Engineer: The target is Cmr5, a bacterial CRISPR type III-B/RAMP module-associated protein.

Target sequence: MPNLDQRRAAFAWERVENAARILGGEEGKQSKAYESYKNLAKAAPALIMNNGLMQTLAFFWSKGNEHDPKKKEKGPDHHDLLRADILAWLHGSDVAVPVPASYQDAMRFLHSEATSEQYRLATEEAMHLLRWIRQFADS

Starting minibinder sequence: GDDAAEAVRERLREFLFAGDGDITLDDAQAFVEWIKEFVAQDPELHRAFGDDLAERQEILDNVEFDDEEDVLIFFVELATALIRVIQELDRAQ

Predicted starting complex, target first:
Amino acid sequence: MPNLDQRRAAFAWERVENAARILGGEEGKQSKAYESYKNLAKAAPALIMNNGLMQTLAFFWSKGNEHDPKKKEKGPDHHDLLRADILAWLHGSDVAVPVPASYQDAMRFLHSEATSEQYRLATEEAMHLLRWIRQFADS
Amino acid sequence: GDDAAEAVRERLREFLFAGDGDITLDDAQAFVEWIKEFVAQDPELHRAFGDDLAERQEILDNVEFDDEEDVLIFFVELATALIRVIQELDRAQ
């Protein structure tokens, strides 16, 4: 059975390929939209370290398309995709903290229900995932 | 100490969540100027971070940033470096 870090890497690989497909279409990783995903993934660990997981997720939500009904029709941008990748991983059965997958439910859980230890574990797990996303995004 | 690091985090948040627009090079210059004034008020911090700050000003003056995410990287790396120095100075006291 693959260990947790192997599962993180597998998930990250698939998410990076997904981002290249959605943002880049035929251009894939050569598109400017994909390059924005790559650069956002490079900034995300420092955003988390400086401002915390919740503030980082809130920042991605505010800058993306999903929060605005008019922008949502355009489909997800790189902020939406990276936010969703982080939350999907944290929601998965491989992570010990029960973070919901939707932005609204995840934020409510993190600010109202999570213990200090659960919040710390979710943050550490997000950092572990981002290490792989950054590496695969840049390759 | 903790107050100083939190002040840097609060200022970073103000830029990240300000308005409805992209983060610009003008915003990055404003952050560097804020940091210059912030650091100047503390001789130990000025001594510890002044050379790094000058190098970051040089980056702004000379490096072409292609998009908002490059500017974001500059912001978060600058904030990270300053907070690290603040925390190191606090441990020494």

Analyst: All the structures and binding outcomes discussed here are computed predictions, not measurements.

Engineer: The first trial makes three substitutions in the binder: D67→E in a loop, and E68→D and T80→V in helix 4. What happens?

Analyst: Together they are expected to hurt badly. In the starting design, D67 grazes the target's S36 and N39, E68 forms a salt bridge with its K63, and T80 hydrogen-bonds to its N50. The variant cannot be placed reliably on the target. Valine lacks threonine's hydroxyl and both acids change length, but no single change can be blamed.

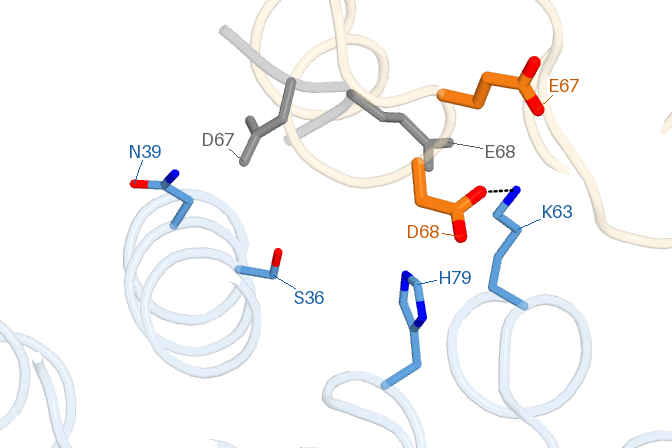
E68→D and D67→E near target S36, N39, K63 and H79, with old side chains gray, new ones orange and target residues blue. These views use one predicted model apiece and draw its polar contacts as dashes; the text follows the consensus of the predictions, so the two can differ.

Engineer: What about R9→W, in helix 1?

Analyst: That is expected to hurt a great deal. R9 rests against target N50 and hydrogen-bonds to its backbone, whereas tryptophan leaves the binding arrangement uncertain. A rigid, uncharged ring may be a poor substitute for a flexible, positive side chain here.

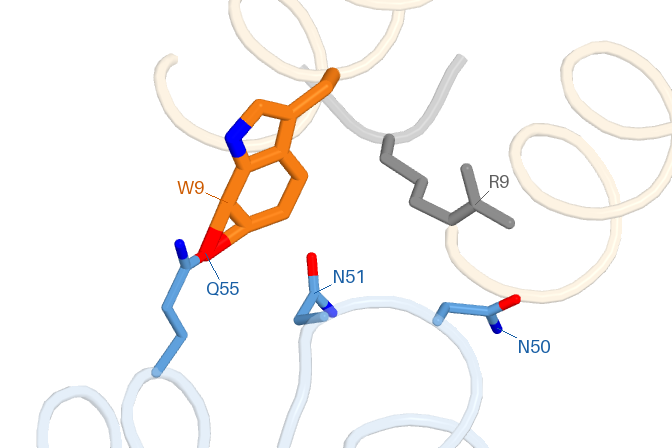
R9→W with target N50, N51 and Q55.

Engineer: And A54→E, in helix 3?

Analyst: No real change is predicted. Neither alanine nor glutamate keeps in contact with the target, so the added charge probably just faces solvent. The substitution is not kept.

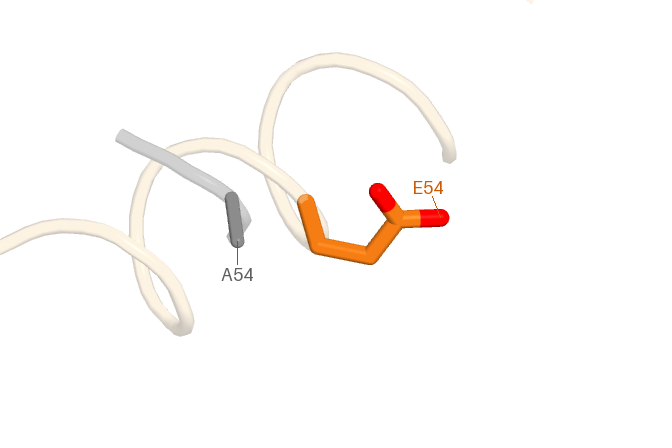
A54→E, with no target residue near enough to draw.

Engineer: Back in helix 1, how does R9→K fare?

Analyst: It is expected to make little difference, so R9 stays. Lysine still lies against target N50, though it lacks arginine's hydrogen bond to the backbone. This suggests that a long, flexible, positive side chain matters more than that particular bond.

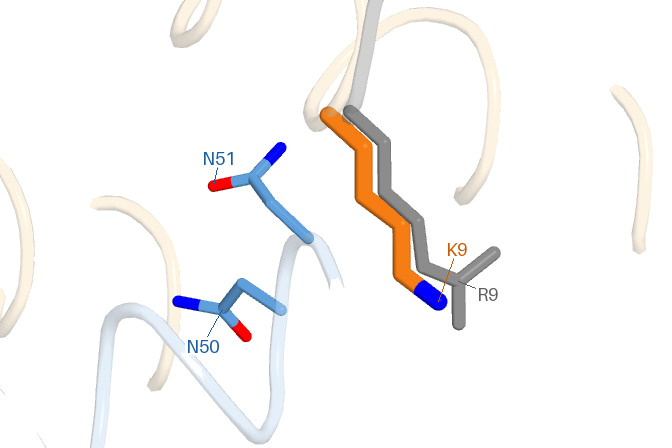
R9→K beside target N50 and N51.

Engineer: Suppose I23→V, in a loop, comes with D70→Q and T80→W in helix 4.

Analyst: The set is expected to hurt severely. Originally I23 brushes target F59 and K63, while D70 and T80 hydrogen-bond to target N39 and N50 respectively. Afterwards no dependable complex emerges. Tryptophan could crowd the space that fits a small threonine, although its effect is not separated from the others.

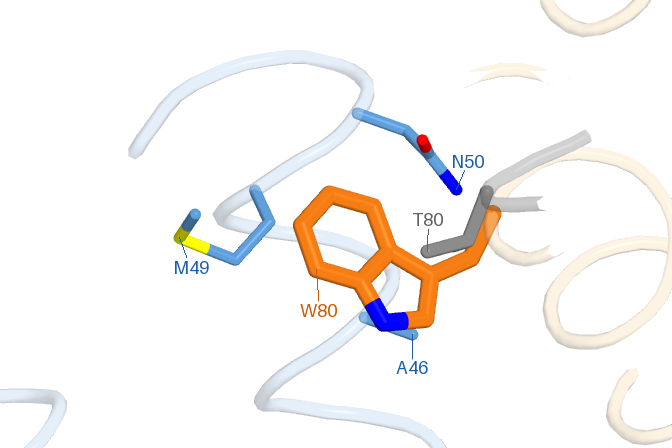
T80→W with target A46, M49 and N50.

Engineer: What does E68→L do alone, at the start of helix 4?

Analyst: It is expected to hurt greatly. Leucine cannot form glutamate's salt bridge with target K63, and the binder's placement becomes unclear. The cause could be the missing negative charge near that lysine, or a greasy side chain at a helix end that prefers a polar one.

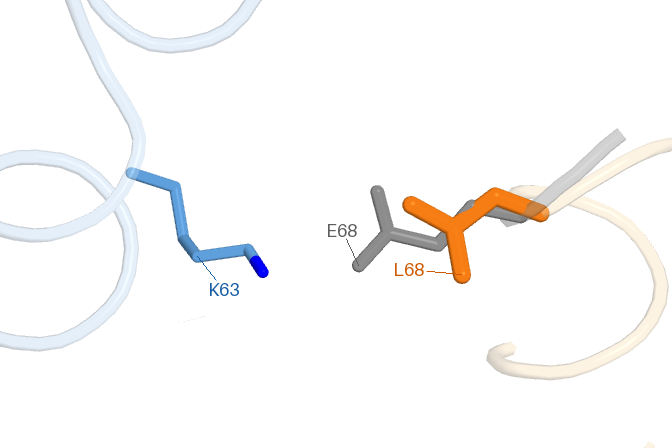
E68→L near target K63, with the variant laid onto the earlier design's pose.

Engineer: How about R9→K and L16→W in helix 1, plus E69→D in helix 4?

Analyst: This combination is expected to hurt heavily. Beforehand, R9 meets target N50 and L16 sits against target F59. E69 lies along the target's S36 and N39 and hydrogen-bonds to its H78 and H79. The variant has no trustworthy fit. Since R9→K alone is neutral, suspicion falls on the bulkier tryptophan, the shorter aspartate, or both.

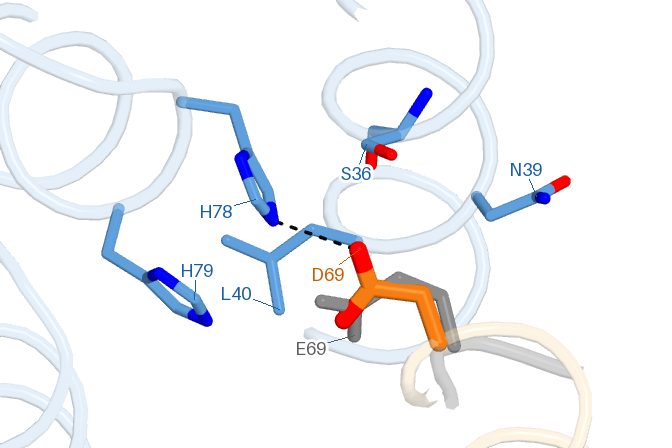
E69→D among target S36, N39, L40, H78 and H79.

Engineer: What comes of A79→Q, in helix 4?

Analyst: It is expected to help. Alanine only skims target N50, but glutamine settles against it and hydrogen-bonds to target N51. Elsewhere, binder D67 gains a hydrogen bond to target N39. Glutamine's reach and its amide, which both donates and accepts hydrogen bonds, plausibly suit the neighboring asparagines. This variant replaces the starting design as the parent sequence, the one on which substitutions are made.

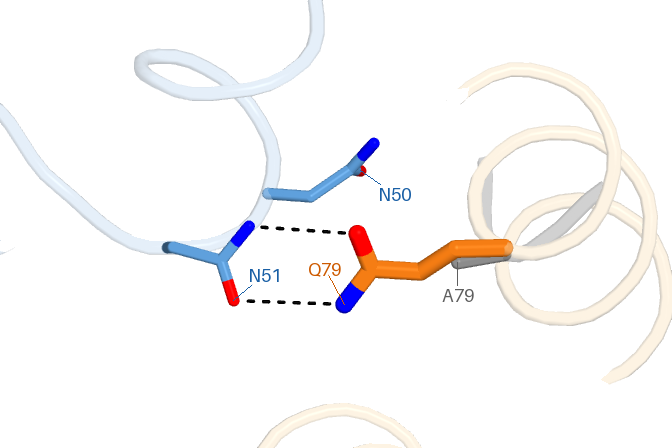
A79→Q beside target N50 and N51.

Engineer: From there, what about G21→E in a loop, with Q79→H and I83→N in helix 4?

Analyst: They are expected to hurt sharply. In the parent sequence, G21's backbone hydrogen-bonds to target K63, Q79 engages target N50 and N51, and I83 leans on that same N50. The new contacts cannot be read with confidence. Replacing glycine may restrict the loop, and the other changes may loosen the fit around N50, but their shares are unknown.

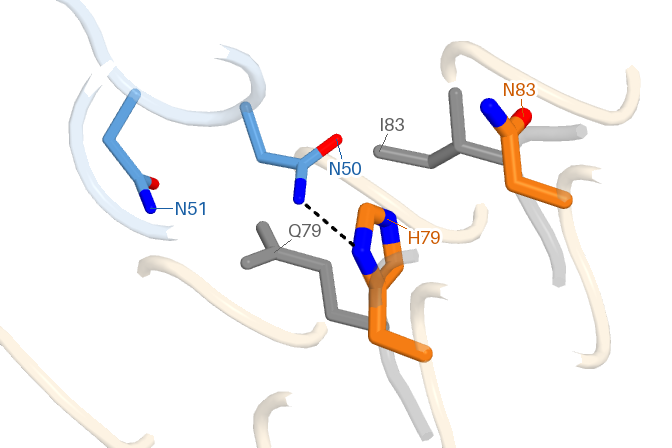
Q79→H and I83→N with target N50 and N51.

Engineer: And E69→L, in helix 4?

Analyst: Leucine there is expected to hurt a lot. E69 nestles among target S36, N39, L40 and H78, with hydrogen bonds to H78 and H79. With leucine, the model finds no convincing way to seat the binder. A hydrocarbon side chain cannot bond to those target histidines, which probably explains the loss.

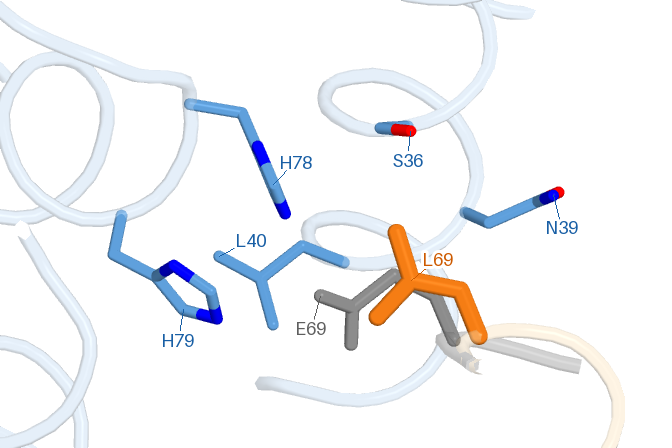
E69→L among target S36, N39, L40, H78 and H79.

Engineer: Does the loop substitution D22→E change anything?

Analyst: It is expected neither to help nor to hurt, and D22 stays. Both acids make only glancing contact with target K63, so the extra length seems to add nothing.

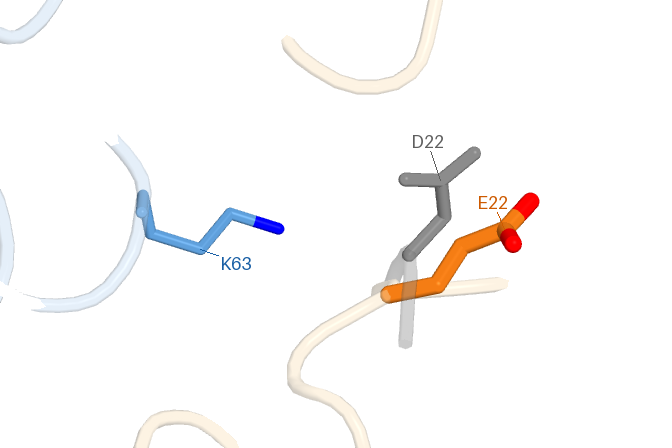
D22→E near target K63.

Engineer: What is the prediction for F17→W, in helix 1?

Analyst: It is expected to hurt badly. Phenylalanine sits on target A58 and F59, and tryptophan keeps those contacts while also reaching S62. However, binder I23 loses its contact with target F59, D67 its hydrogen bond to target N39, and E69 its contact with target L40. The larger ring seems to gain local contact by shifting the rest of the binder.

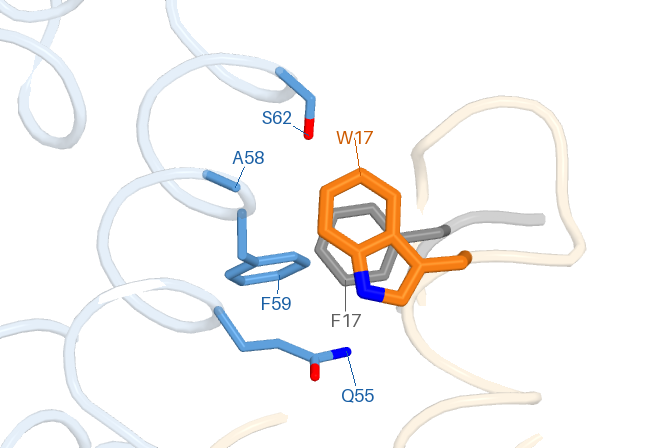
F17→W with target Q55, A58, F59 and S62.

Engineer: How does L72→I do, in helix 4?

Analyst: This one is expected to hurt. Leucine touches target A43, L47 and F59, while isoleucine retains only F59, and binder D67 loses its hydrogen bond to target N39. The side chains are the same size, but isoleucine branches closer to the backbone and apparently cannot span this hydrophobic patch.

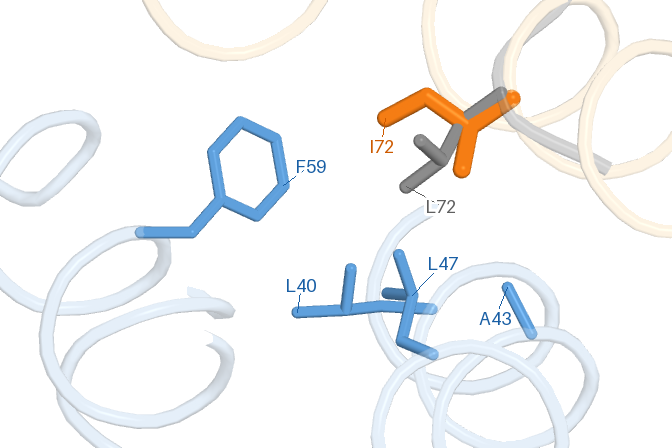
L72→I with target L40, A43, L47 and F59.

Engineer: Take L16→A in helix 1, together with E69→D and Q79→L in helix 4.

Analyst: That trio is expected to hurt severely. In the parent sequence, L16 contacts target F59, E69 bonds to target H78 and H79, and Q79 bonds to target N51. How the variant would dock is unresolved. Alanine removes hydrophobic surface, aspartate shortens the reach and leucine lacks the amide, so any of them could contribute.

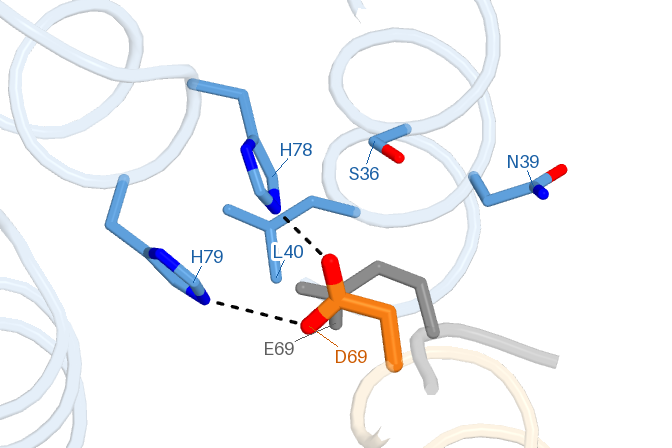
E69→D with target S36, N39, L40, H78 and H79.

Engineer: What about D70→E, in helix 4?

Analyst: It is expected to help greatly, and it joins the parent sequence. Aspartate hydrogen-bonds to target N39, whereas glutamate gives up that bond and lies near target E35, another negative charge. Both changes would ordinarily look unfavorable, so the contacts do not explain the gain.

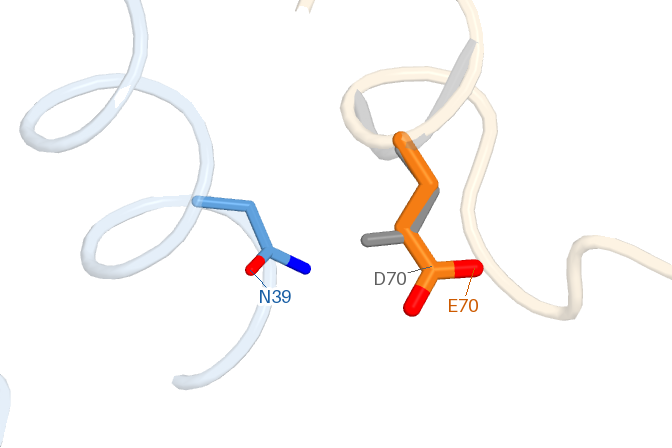
D70→E beside target N39.

Engineer: And D20→P, in the loop after helix 1?

Analyst: Proline is expected to hurt. D20 has no lasting contact with the target, and proline only grazes target K63. Its ring may constrain the loop that presents G21's backbone to that lysine, or the lost negative charge may matter.

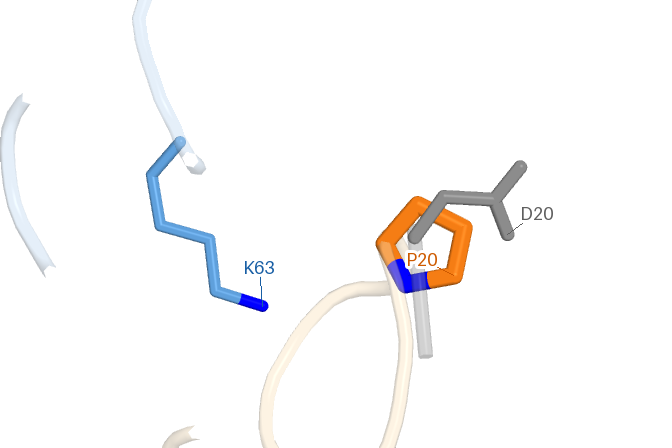
D20→P near target K63.

Engineer: What happens with R9→Q in helix 1, plus L72→F and Q79→Y in helix 4?

Analyst: As a group they are expected to hurt a great deal. Beforehand, R9 bonds to target N50's backbone, L72 covers target A43, L47 and F59, and Q79 bonds to target N51. No reliable bound structure is obtained for the variant. The aromatic rings may be too bulky, and a positive charge also disappears, but this trial cannot distinguish those causes.

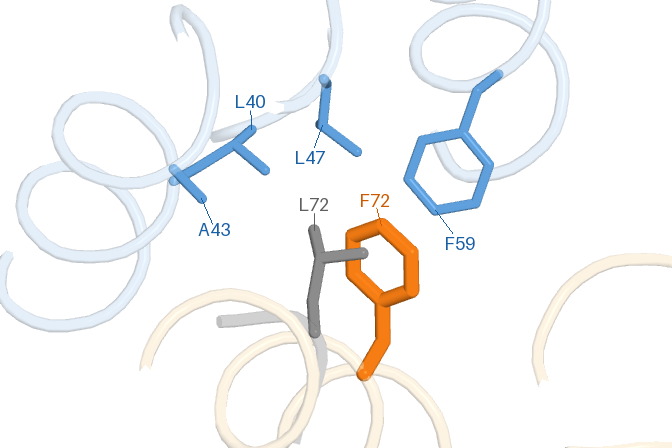
L72→F with target L40, A43, L47 and F59.

Engineer: How does F17→G turn out, in helix 1?

Analyst: It is expected to hurt heavily. Glycine loses the ring's contacts with target A58 and F59. Binder R13 gains contact with target N51, and Q79 a hydrogen bond to target N50, but these evidently do not compensate. Glycine may also weaken the helix. Given the tryptophan result, phenylalanine appears to be about the size this site needs.

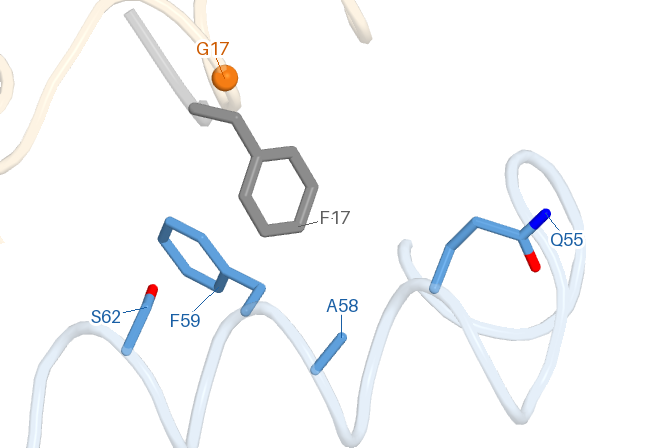
F17→G with target Q55, A58, F59 and S62.

Engineer: What about L12→F in helix 1, with E68→D and F75→M in helix 4?

Analyst: Together they are expected to help, and all are carried forward. L12 only brushes target N51, while F12 presses against target L47 and N51. By now E68 has just a faint contact with target K63, and D68 has no stable one. Neither F75 nor M75 steadily touches the target. Elsewhere, binder L16 gains contact with target L47 and G19's backbone bonds to target K63, while R9 stops resting against target N50. The new ring is a plausible contributor, but no variant isolates it.

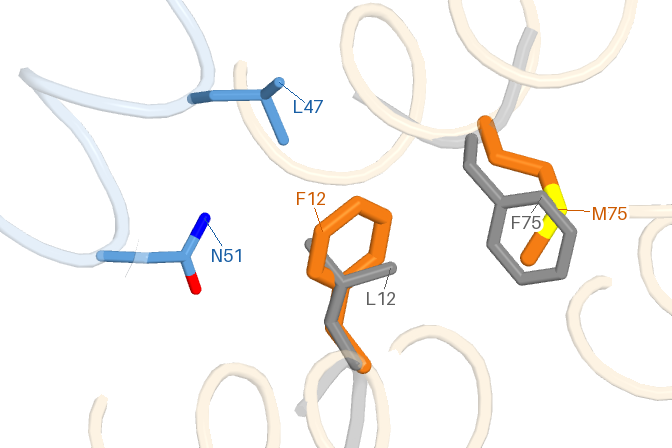
L12→F and F75→M with target L47 and N51.

Engineer: Which design is best overall?

Analyst: The one carrying L12→F, E68→D, D70→E, F75→M and A79→Q. It is predicted to bind far better than the starting design, and its interface is modelled with confidence.

Final sequence: GDDAAEAVRERFREFLFAGDGDITLDDAQAFVEWIKEFVAQDPELHRAFGDDLAERQEILDNVEFDDDEEVLIFMVELQTALIRVIQELDRAQ

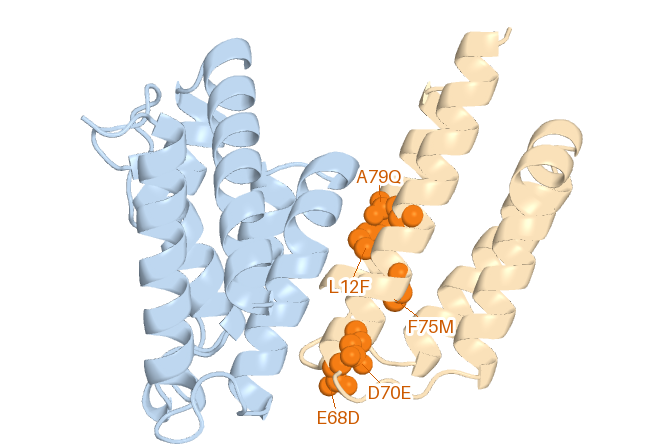
The whole final complex, with the target pale blue, the binder pale orange and side chains that differ from the start as orange spheres.

Engineer: So what does this target want from a binder?

Analyst: The predictions favor a closely fitted hydrophobic center. From helix 1, F12, L16 and F17 cover the target's L47, A58 and F59. From helix 4, L72, I73 and V76 gather around its A43, A46 and L47. Single substitutions support phenylalanine at 17 and leucine at 72, while I73 and V76 are supported only by their contacts.

Around that center, they favor polar groups with enough reach: glutamate at 69 for target H78 and H79, glutamine at 79 for target N50 and N51, and arginine or lysine at 9 beside N50. Binder T80 and D67 add hydrogen bonds, and the backbones of G19 and G21 meet target K63. Glutamate is strongly preferred to aspartate at 70, for no evident reason. Either acid appears workable at 68, depending on the accompanying residues, so a salt bridge there is not essential.

They disfavor leucine in place of the acids at 68 or 69, tryptophan at 9 or 17, glycine at 17, isoleucine at 72 and proline at 20.